Student: I'd like to start with the surface being covered. The target is a DUF192 domain-containing protein from Paracoccaceae, and the binder is a 68-residue minibinder. What does the covered patch look like? The two starting sequences are these.
Target: MTILNRVGGAALVCAALFISGEIVRAQSTIGPSTATSQCAADQVLVTVPDGVHGFNVEVADTEQDRARGLMFRERMAADAGMLFVYPDSAPRAFWMRNTLIPLDIIFADAGGTVVSIAANAVPGDETPLPSKGAAQFVLEVNGGVAQRLGITAGHSVLRHRAIPSAQSSFPCVALE
Starting binder: QTYNVNLGHGGFDPRKFEDLSNDELREVAATLSPSDRIMFGRMMLAFEKEDEDRKRALQEIIDEAKAQ

Tutor: It is a mostly greasy patch with charges around it. Target residues Phe84, Phe94, Trp95, Ala93, Pro91, Pro128 and Pro130 offer nonpolar surface, while Glu63, Arg66, Asp88 and Glu140 bring charge. The binder meets it with a loop, roughly residues 7 to 15, and one face of its second helix, from Met39 to Phe47. The structures and the binding effects discussed here all come from computation, and nobody has measured them. Each mutant is compared with the parent sequence, meaning the best design so far.

Student: Take F47N first. Phe47 sits on the second helix and lies against target residues Pro91, Arg92, Ala93 and Pro130. What happens with Asn there?

Tutor: The mutant ranks far worse, so the parent sequence stays. Asn47 only grazes the four residues that Phe47 covered. Backbone hydrogen bonds from the binder's Gly8, His9 and Phe12 also vanish, although Met43 gains contact with target Phe94. A likely reason is that a small polar side chain cannot replace a large aromatic one on this greasy surface.

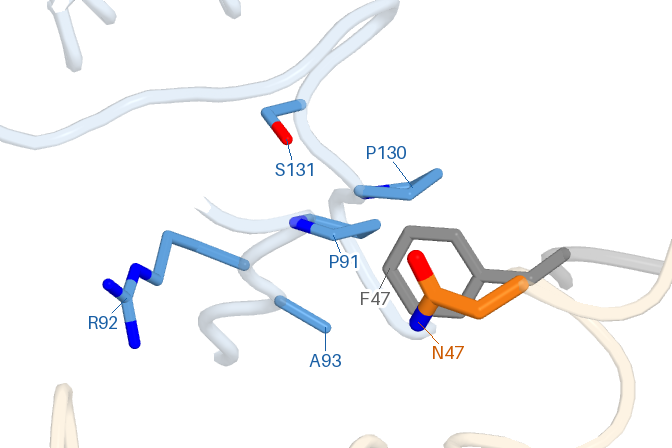
F47N, with the old side chain in gray, the new one in orange and target residues Pro91, Arg92, Ala93, Pro130 and Ser131 in blue. Here and below, any dashes link polar atoms that lie close in one sampled model; a bond that most other predictions lack is treated as absent in the text.

Student: Next is P14M. Pro14 is in the loop, resting against target Pro91. Does Met change the ranking?

Tutor: Hardly at all: this mutant is level with the parent sequence, which is kept. Met14 still rests on Pro91, so one nonpolar side chain may simply stand in for another. Some contacts made by the binder's His9 and Phe12 with Trp95 and Ala93 disappear, yet the predicted ranking barely moves.

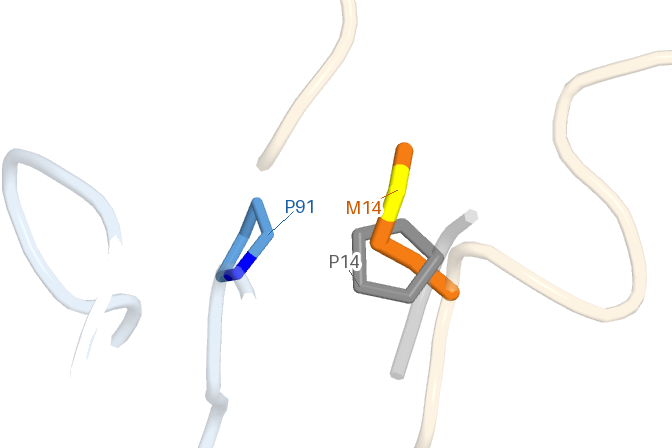
P14M beside target residue Pro91.

Student: Now a triple mutant, H9R+G11E+R15Q, all in the loop. His9 reaches into a pocket of contacts that includes target Phe84, Phe94 and Glu140, Gly11 does little, and Arg15 pairs with target Asp88. How does it fare?

Tutor: It ranks better, and all three substitutions pass into the new parent sequence. The Arg9 side chain hydrogen-bonds to the backbone of target Arg66 and Ala67 and lies against Phe84, Phe94 and Trp95. Glu11 forms a salt bridge with Arg66, though target Glu63 is also close by. Gln15, by contrast, loses both the salt bridge to Asp88 and the contact with Ala90 and Pro91. Since the three came together, none can be given the credit yet.

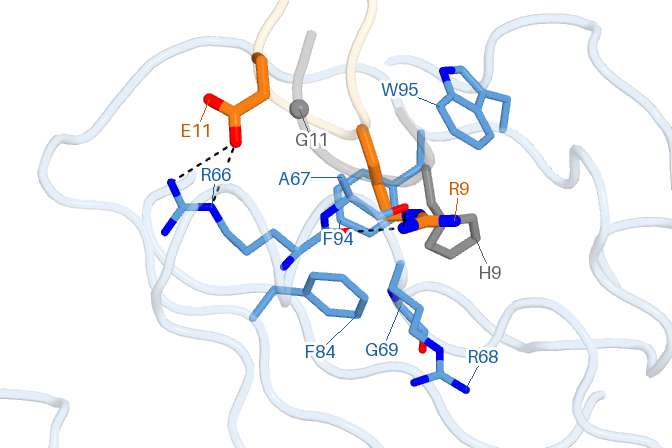
H9R and G11E, with target residues Arg66, Ala67, Arg68, Gly69, Phe84, Phe94 and Trp95.

Student: What about E11Q in that new parent? Glu11 has the salt bridge to Arg66, and Gln is nearly the same size.

Tutor: It is expected to hurt, so Glu11 stays. Gln11 keeps a hydrogen bond to Arg66 but has no charge to pair with it. With size almost unchanged, the missing negative charge is the likeliest cause.

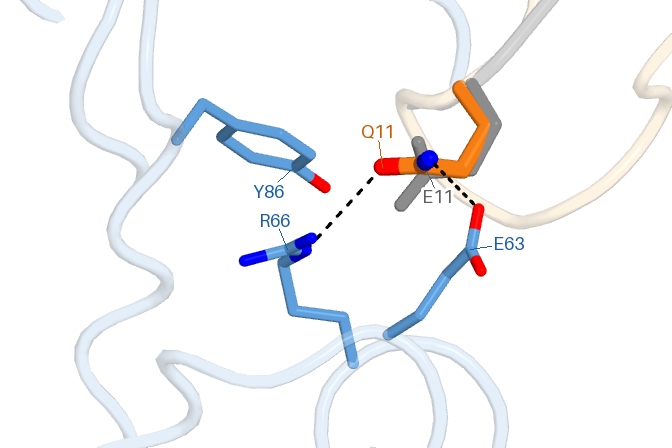
E11Q, with target residues Glu63, Arg66 and Tyr86.

Student: D19N also removes a negative charge, but Asp19 has no lasting contact with the target. Does it matter?

Tutor: The ranking is essentially unchanged, and the parent sequence stands. Neither Asp19 nor Asn19 touches the target in any consistent way, which fits a neutral result.

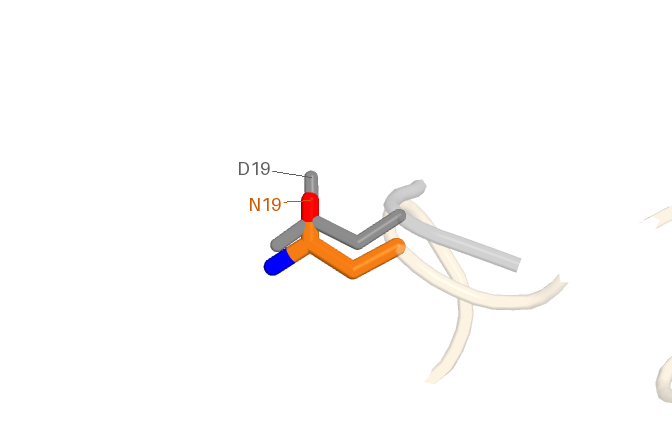
D19N, with no target residue close enough to be drawn.

Student: Back to the loop with R9W. Arg9 combines hydrogen bonds with contact against aromatic residues. What does Trp do?

Tutor: This mutant ranks far worse, and Arg9 is retained. Trp9 actually lies against more of the target: Gly69, Met71, Phe84, Phe94 and Trp95. It still makes its backbone hydrogen bond to Tyr86. What goes is the pair of side-chain hydrogen bonds to the backbone of Arg66 and Ala67. Perhaps extra greasy contact does not repay the loss of a charged, hydrogen-bonding side chain.

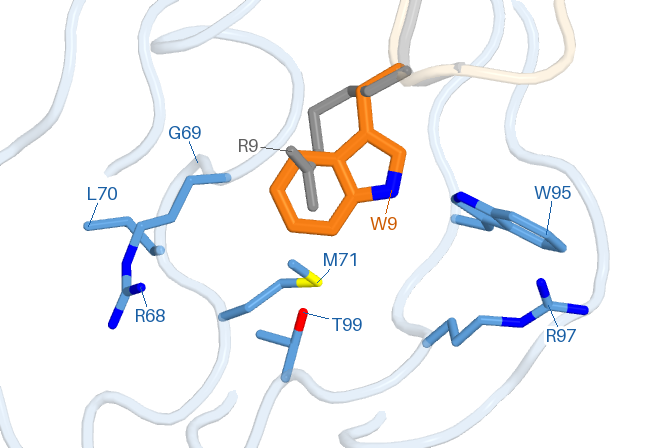
R9W, with target residues Arg68, Gly69, Leu70, Met71, Trp95, Arg97 and Thr99.

Student: And its neighbor, G10F? Gly10 has no side chain, and its backbone hydrogen-bonds to target Arg92 and Ala93.

Tutor: Far worse again, so Gly10 remains. The prediction does not settle on a placement for Phe10, so there are no reliable contacts to read. A plausible inference is that a bulky side chain does not fit where the loop's backbone runs so close to the target.

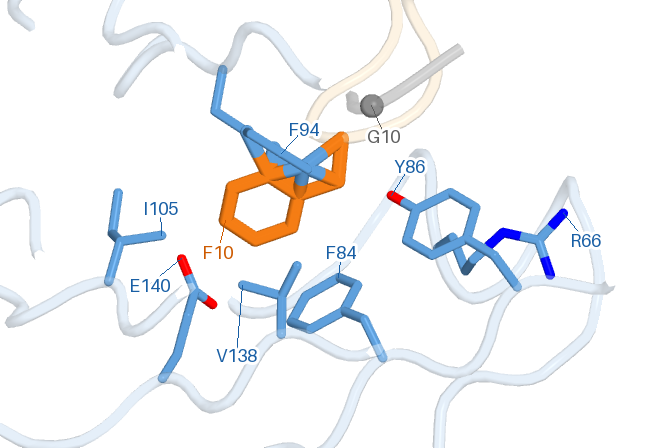
G10F, with target residues Arg66, Phe84, Tyr86, Phe94, Ile105, Val138 and Glu140.

Student: Let me return to position 9 with R9H alone, which puts the starting residue back while Glu11 and Gln15 stay. Which is favored?

Tutor: Arg is; the His mutant ranks worse and is dropped. The His9 side chain hydrogen-bonds to the backbone of Ala67 and Trp95 and touches Met71, Phe94 and Trp95, but it no longer reaches Phe84 or the backbone of Arg66. Arginine's greater length and firm positive charge may suit this spot better. This comparison isolates position 9, so H9R now earns some credit of its own.

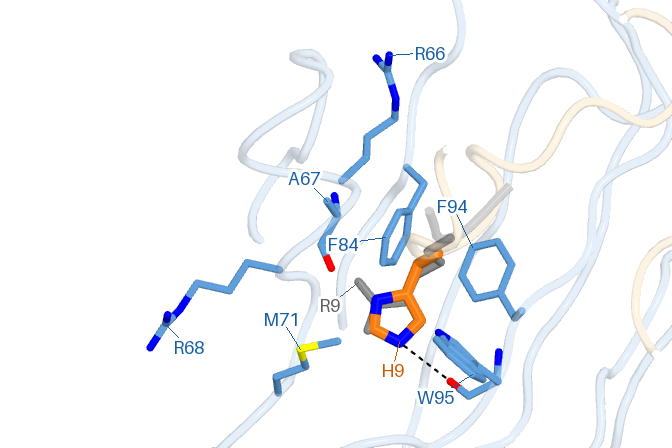
R9H, with target residues Arg66, Ala67, Arg68, Met71, Phe84, Phe94 and Trp95.

Student: Here is another triple, G10E+R42K+F47Y. It adds a charged side chain in the loop and makes two milder swaps on the second helix, where Arg42 rests on target Pro128 and Phe47 covers the proline-rich edge. The outcome?

Tutor: It ranks far worse, and all three are rejected. None of the new side chains has a dependable placement, so the contacts cannot say what failed. Glu10 is under suspicion because Phe also did badly there, but this mutant does not separate it from Lys42 or Tyr47.

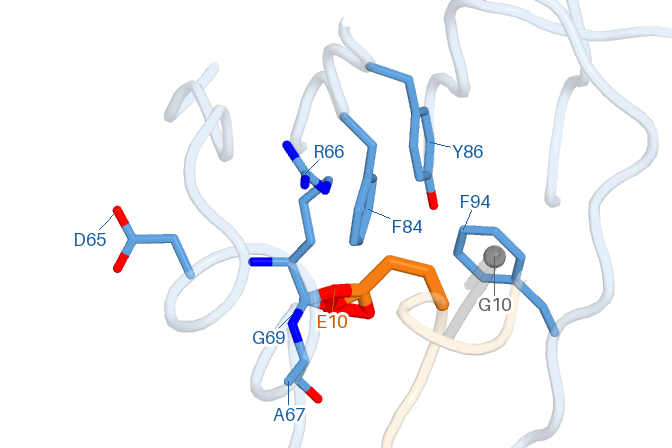
G10E, with target residues Asp65, Arg66, Ala67, Gly69, Phe84, Tyr86 and Phe94.

Student: What if the charge at position 11 is reversed, with E11K? Target Glu63 is nearby as well as Arg66.

Tutor: The reversal is expected to hurt, and Glu11 is kept. Lys11 does find a partner, a salt bridge with Glu63, and the binder's Pro14 gains contact with Pro91. However, it gives up the attraction to Arg66, and Asn6 loses its own hydrogen bond to Glu63. Leu7 loses a backbone hydrogen bond to Trp95 too. A positive charge beside Arg66 is probably part of the problem.

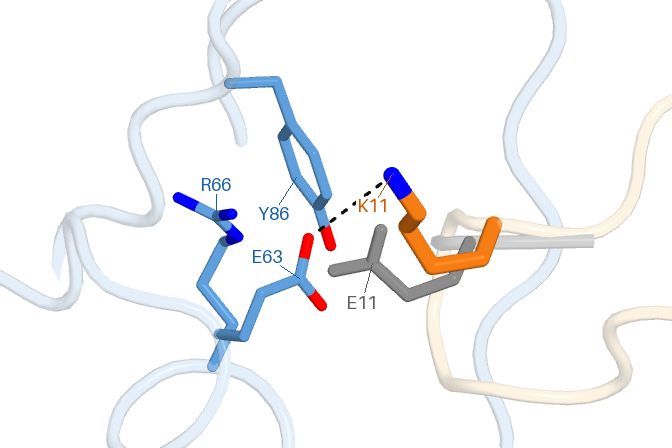
E11K, with target residues Glu63, Arg66 and Tyr86.

Student: G8I puts a branched, greasy side chain on another loop glycine, one that only skims target Ala93 and Trp95. Is it as sensitive as Gly10?

Tutor: No, this one ranks about the same, and the parent sequence is unchanged. Ile8 gains contact with Ala67, while Leu7 and Arg9 lose backbone hydrogen bonds to Trp95 and Tyr86. The gain and the losses may roughly cancel.

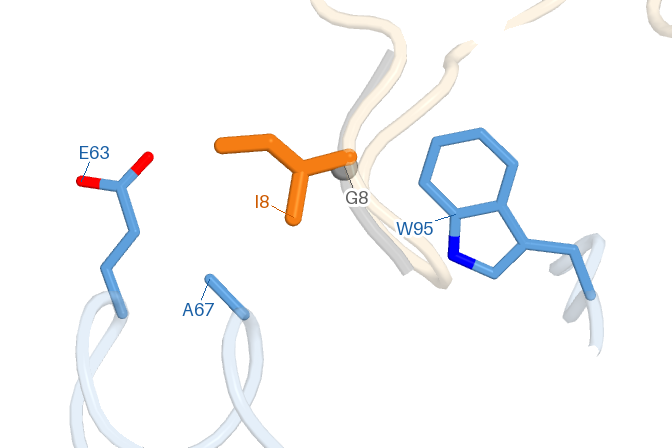
G8I, with target residues Glu63, Ala67 and Trp95.

Student: Next, R9H+E11G+R54K. Two loop positions return to their starting residues, and Arg54, on the third helix away from the target, becomes Lys. What follows?

Tutor: The combination ranks worse and is not adopted. His9 recovers much of its starting role, including a side-chain hydrogen bond to Glu140, but Gly11 has no charge for Arg66. Position 54 makes no lasting contact with either residue. The result agrees with the single mutants that favor Arg9 and Glu11, though it cannot divide the loss among the three changes.

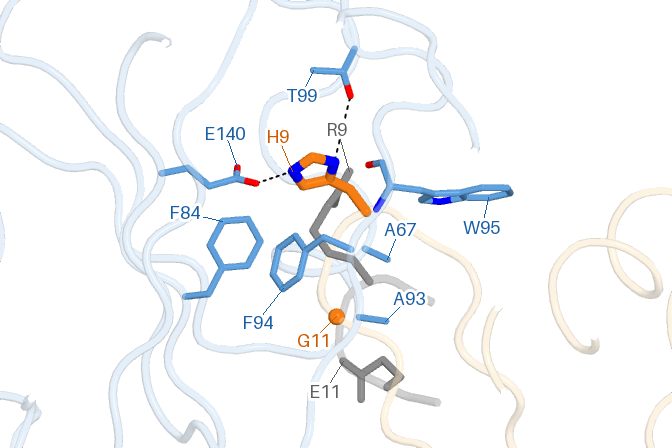
R9H and E11G, with target residues Ala67, Phe84, Ala93, Phe94, Trp95, Thr99 and Glu140.

Student: On the second helix, M43F swaps a flexible greasy side chain for a rigid aromatic one. Met43 sits against Ala93 and Pro128. Does the extra bulk help?

Tutor: It is expected to hurt, so Met43 stays. Phe43 touches the same two target residues, so its own contacts do not explain the drop. Elsewhere, Leu7 loses its backbone hydrogen bond to Trp95 and Arg9 moves off that residue, while Glu11 gains contact with Tyr86. Whether those shifts cause the result is unclear.

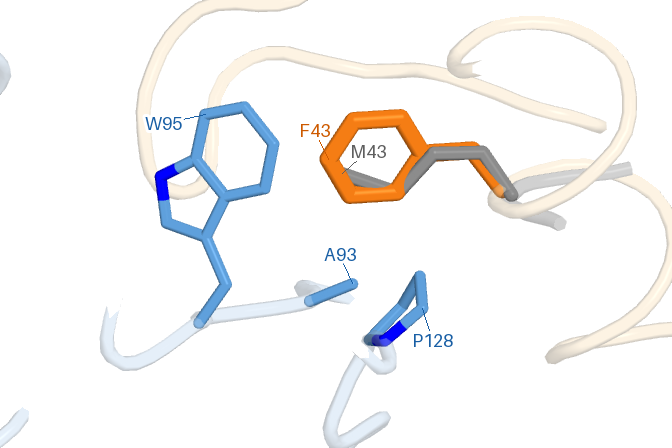
M43F, with target residues Ala93, Trp95 and Pro128.

Student: E11D keeps the negative charge but shortens the side chain. Is length important?

Tutor: Apparently not much, since the mutant draws level with the parent sequence, which is retained. Asp11 keeps the salt bridge with Arg66 and the same closeness to Glu63, and Arg9 gains a hydrogen bond to the backbone of Arg68. Alongside Gln and Lys, this suggests that negative charge matters more here than exact length.

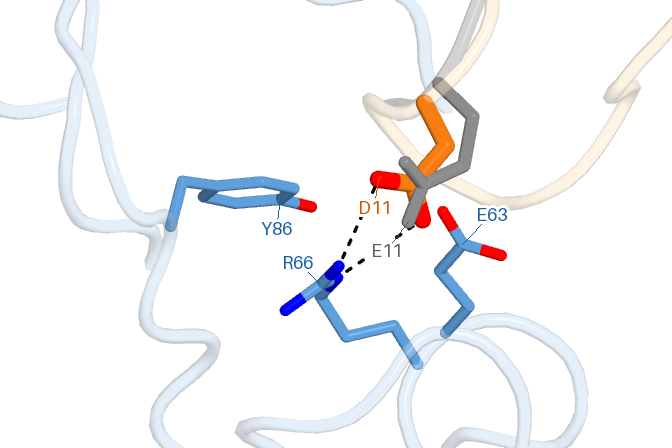
E11D, with target residues Glu63, Arg66 and Tyr86.

Student: Now Q15R, which restores the starting residue at a position where Gln finds nothing steady to hold. What does the prediction say?

Tutor: It ranks better, and Arg15 joins Arg9 and Glu11 in the new parent sequence. Arg15 lies against target Ala90 and Pro91, which the shorter Gln did not do. The salt bridge to Asp88 seen in the starting design is not restored. Pro14 now touches Pro91, and Met39 touches Pro128. Longer reach is a reasonable explanation.

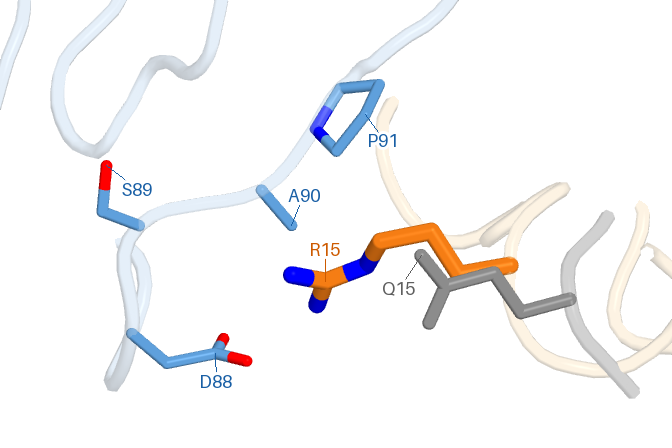
Q15R, with target residues Asp88, Ser89, Ala90 and Pro91.

Student: With that parent, consider L7M+P14F+R15L, three loop substitutions that are all nonpolar. Do they suit the proline edge?

Tutor: Together they rank worse, so none is carried forward. Met7 preserves the backbone hydrogen bond to Trp95, but Phe14 loses its hold on Pro91 and Leu15 keeps Pro91 without Ala90. Arg9 also loses its hydrogen bond to the backbone of Arg66, and Met39 leaves Pro128. The blame cannot be assigned to one change.

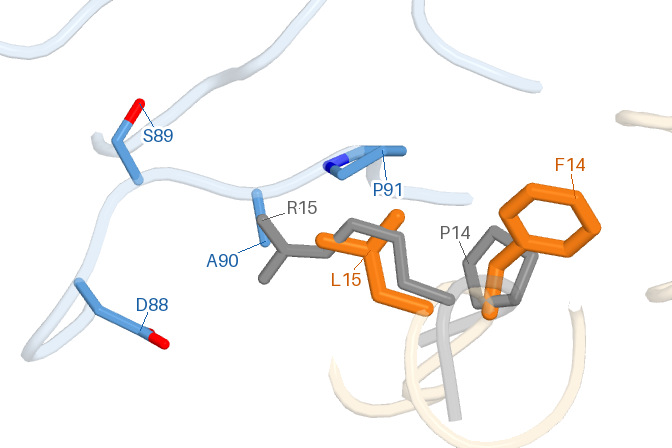
P14F and R15L, with target residues Asp88, Ser89, Ala90 and Pro91.

Student: Which sequence is the overall best, then?

Tutor: It is the parent sequence that emerged from Q15R. It differs from the starting binder only by H9R+G11E, because position 15 is Arg again, and it is predicted to rank far better than the start.
Best design: QTYNVNLGRGEFDPRKFEDLSNDELREVAATLSPSDRIMFGRMMLAFEKEDEDRKRALQEIIDEAKAQ

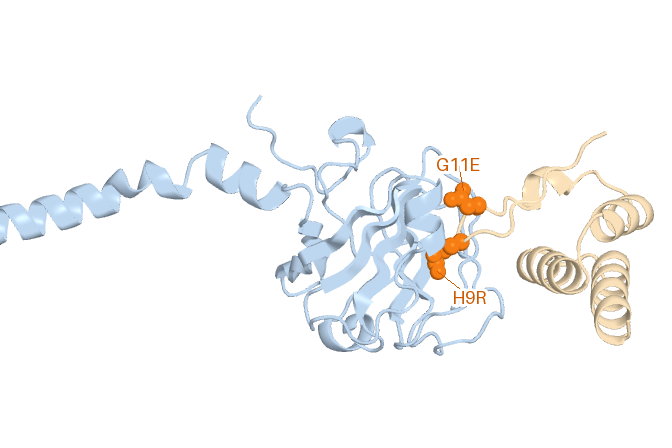
The whole final complex, with the target in pale blue, the binder in pale orange and the side chains that differ from the start as orange spheres.

Student: So what does this target want from a binder?

Tutor: The predictions favor a charged loop working beside a greasy helix. At position 9, they favor Arg, whose side chain hydrogen-bonds to the target's backbone while lying against Phe84, Phe94 and Trp95; His ranks lower and Trp much lower. Position 11 wants a negative charge facing Arg66, and Glu and Asp serve equally well. Position 15 favors Arg over Gln, with contact along Ala90 and Pro91; Leu was tried only in a losing combination.

Gly10 is best left alone: Phe is strongly disfavored, and Glu appeared in a mutant that failed badly, though with two other changes. Gly8 is more forgiving, since Ile is neutral. At position 14, Pro and Met look interchangeable, while Phe remains uncertain because it was never tested alone.

On the helix, position 47 needs a large greasy side chain over Pro91, Arg92, Ala93 and Pro130. Phe serves, Asn does not, and Tyr is unresolved. Met43 is preferred to Phe, for reasons the contacts leave open. The things to avoid are losing the negative charge at 11, trading Arg9 for pure greasy bulk, and crowding Gly10. More contact alone is no guarantee, as Trp9 shows.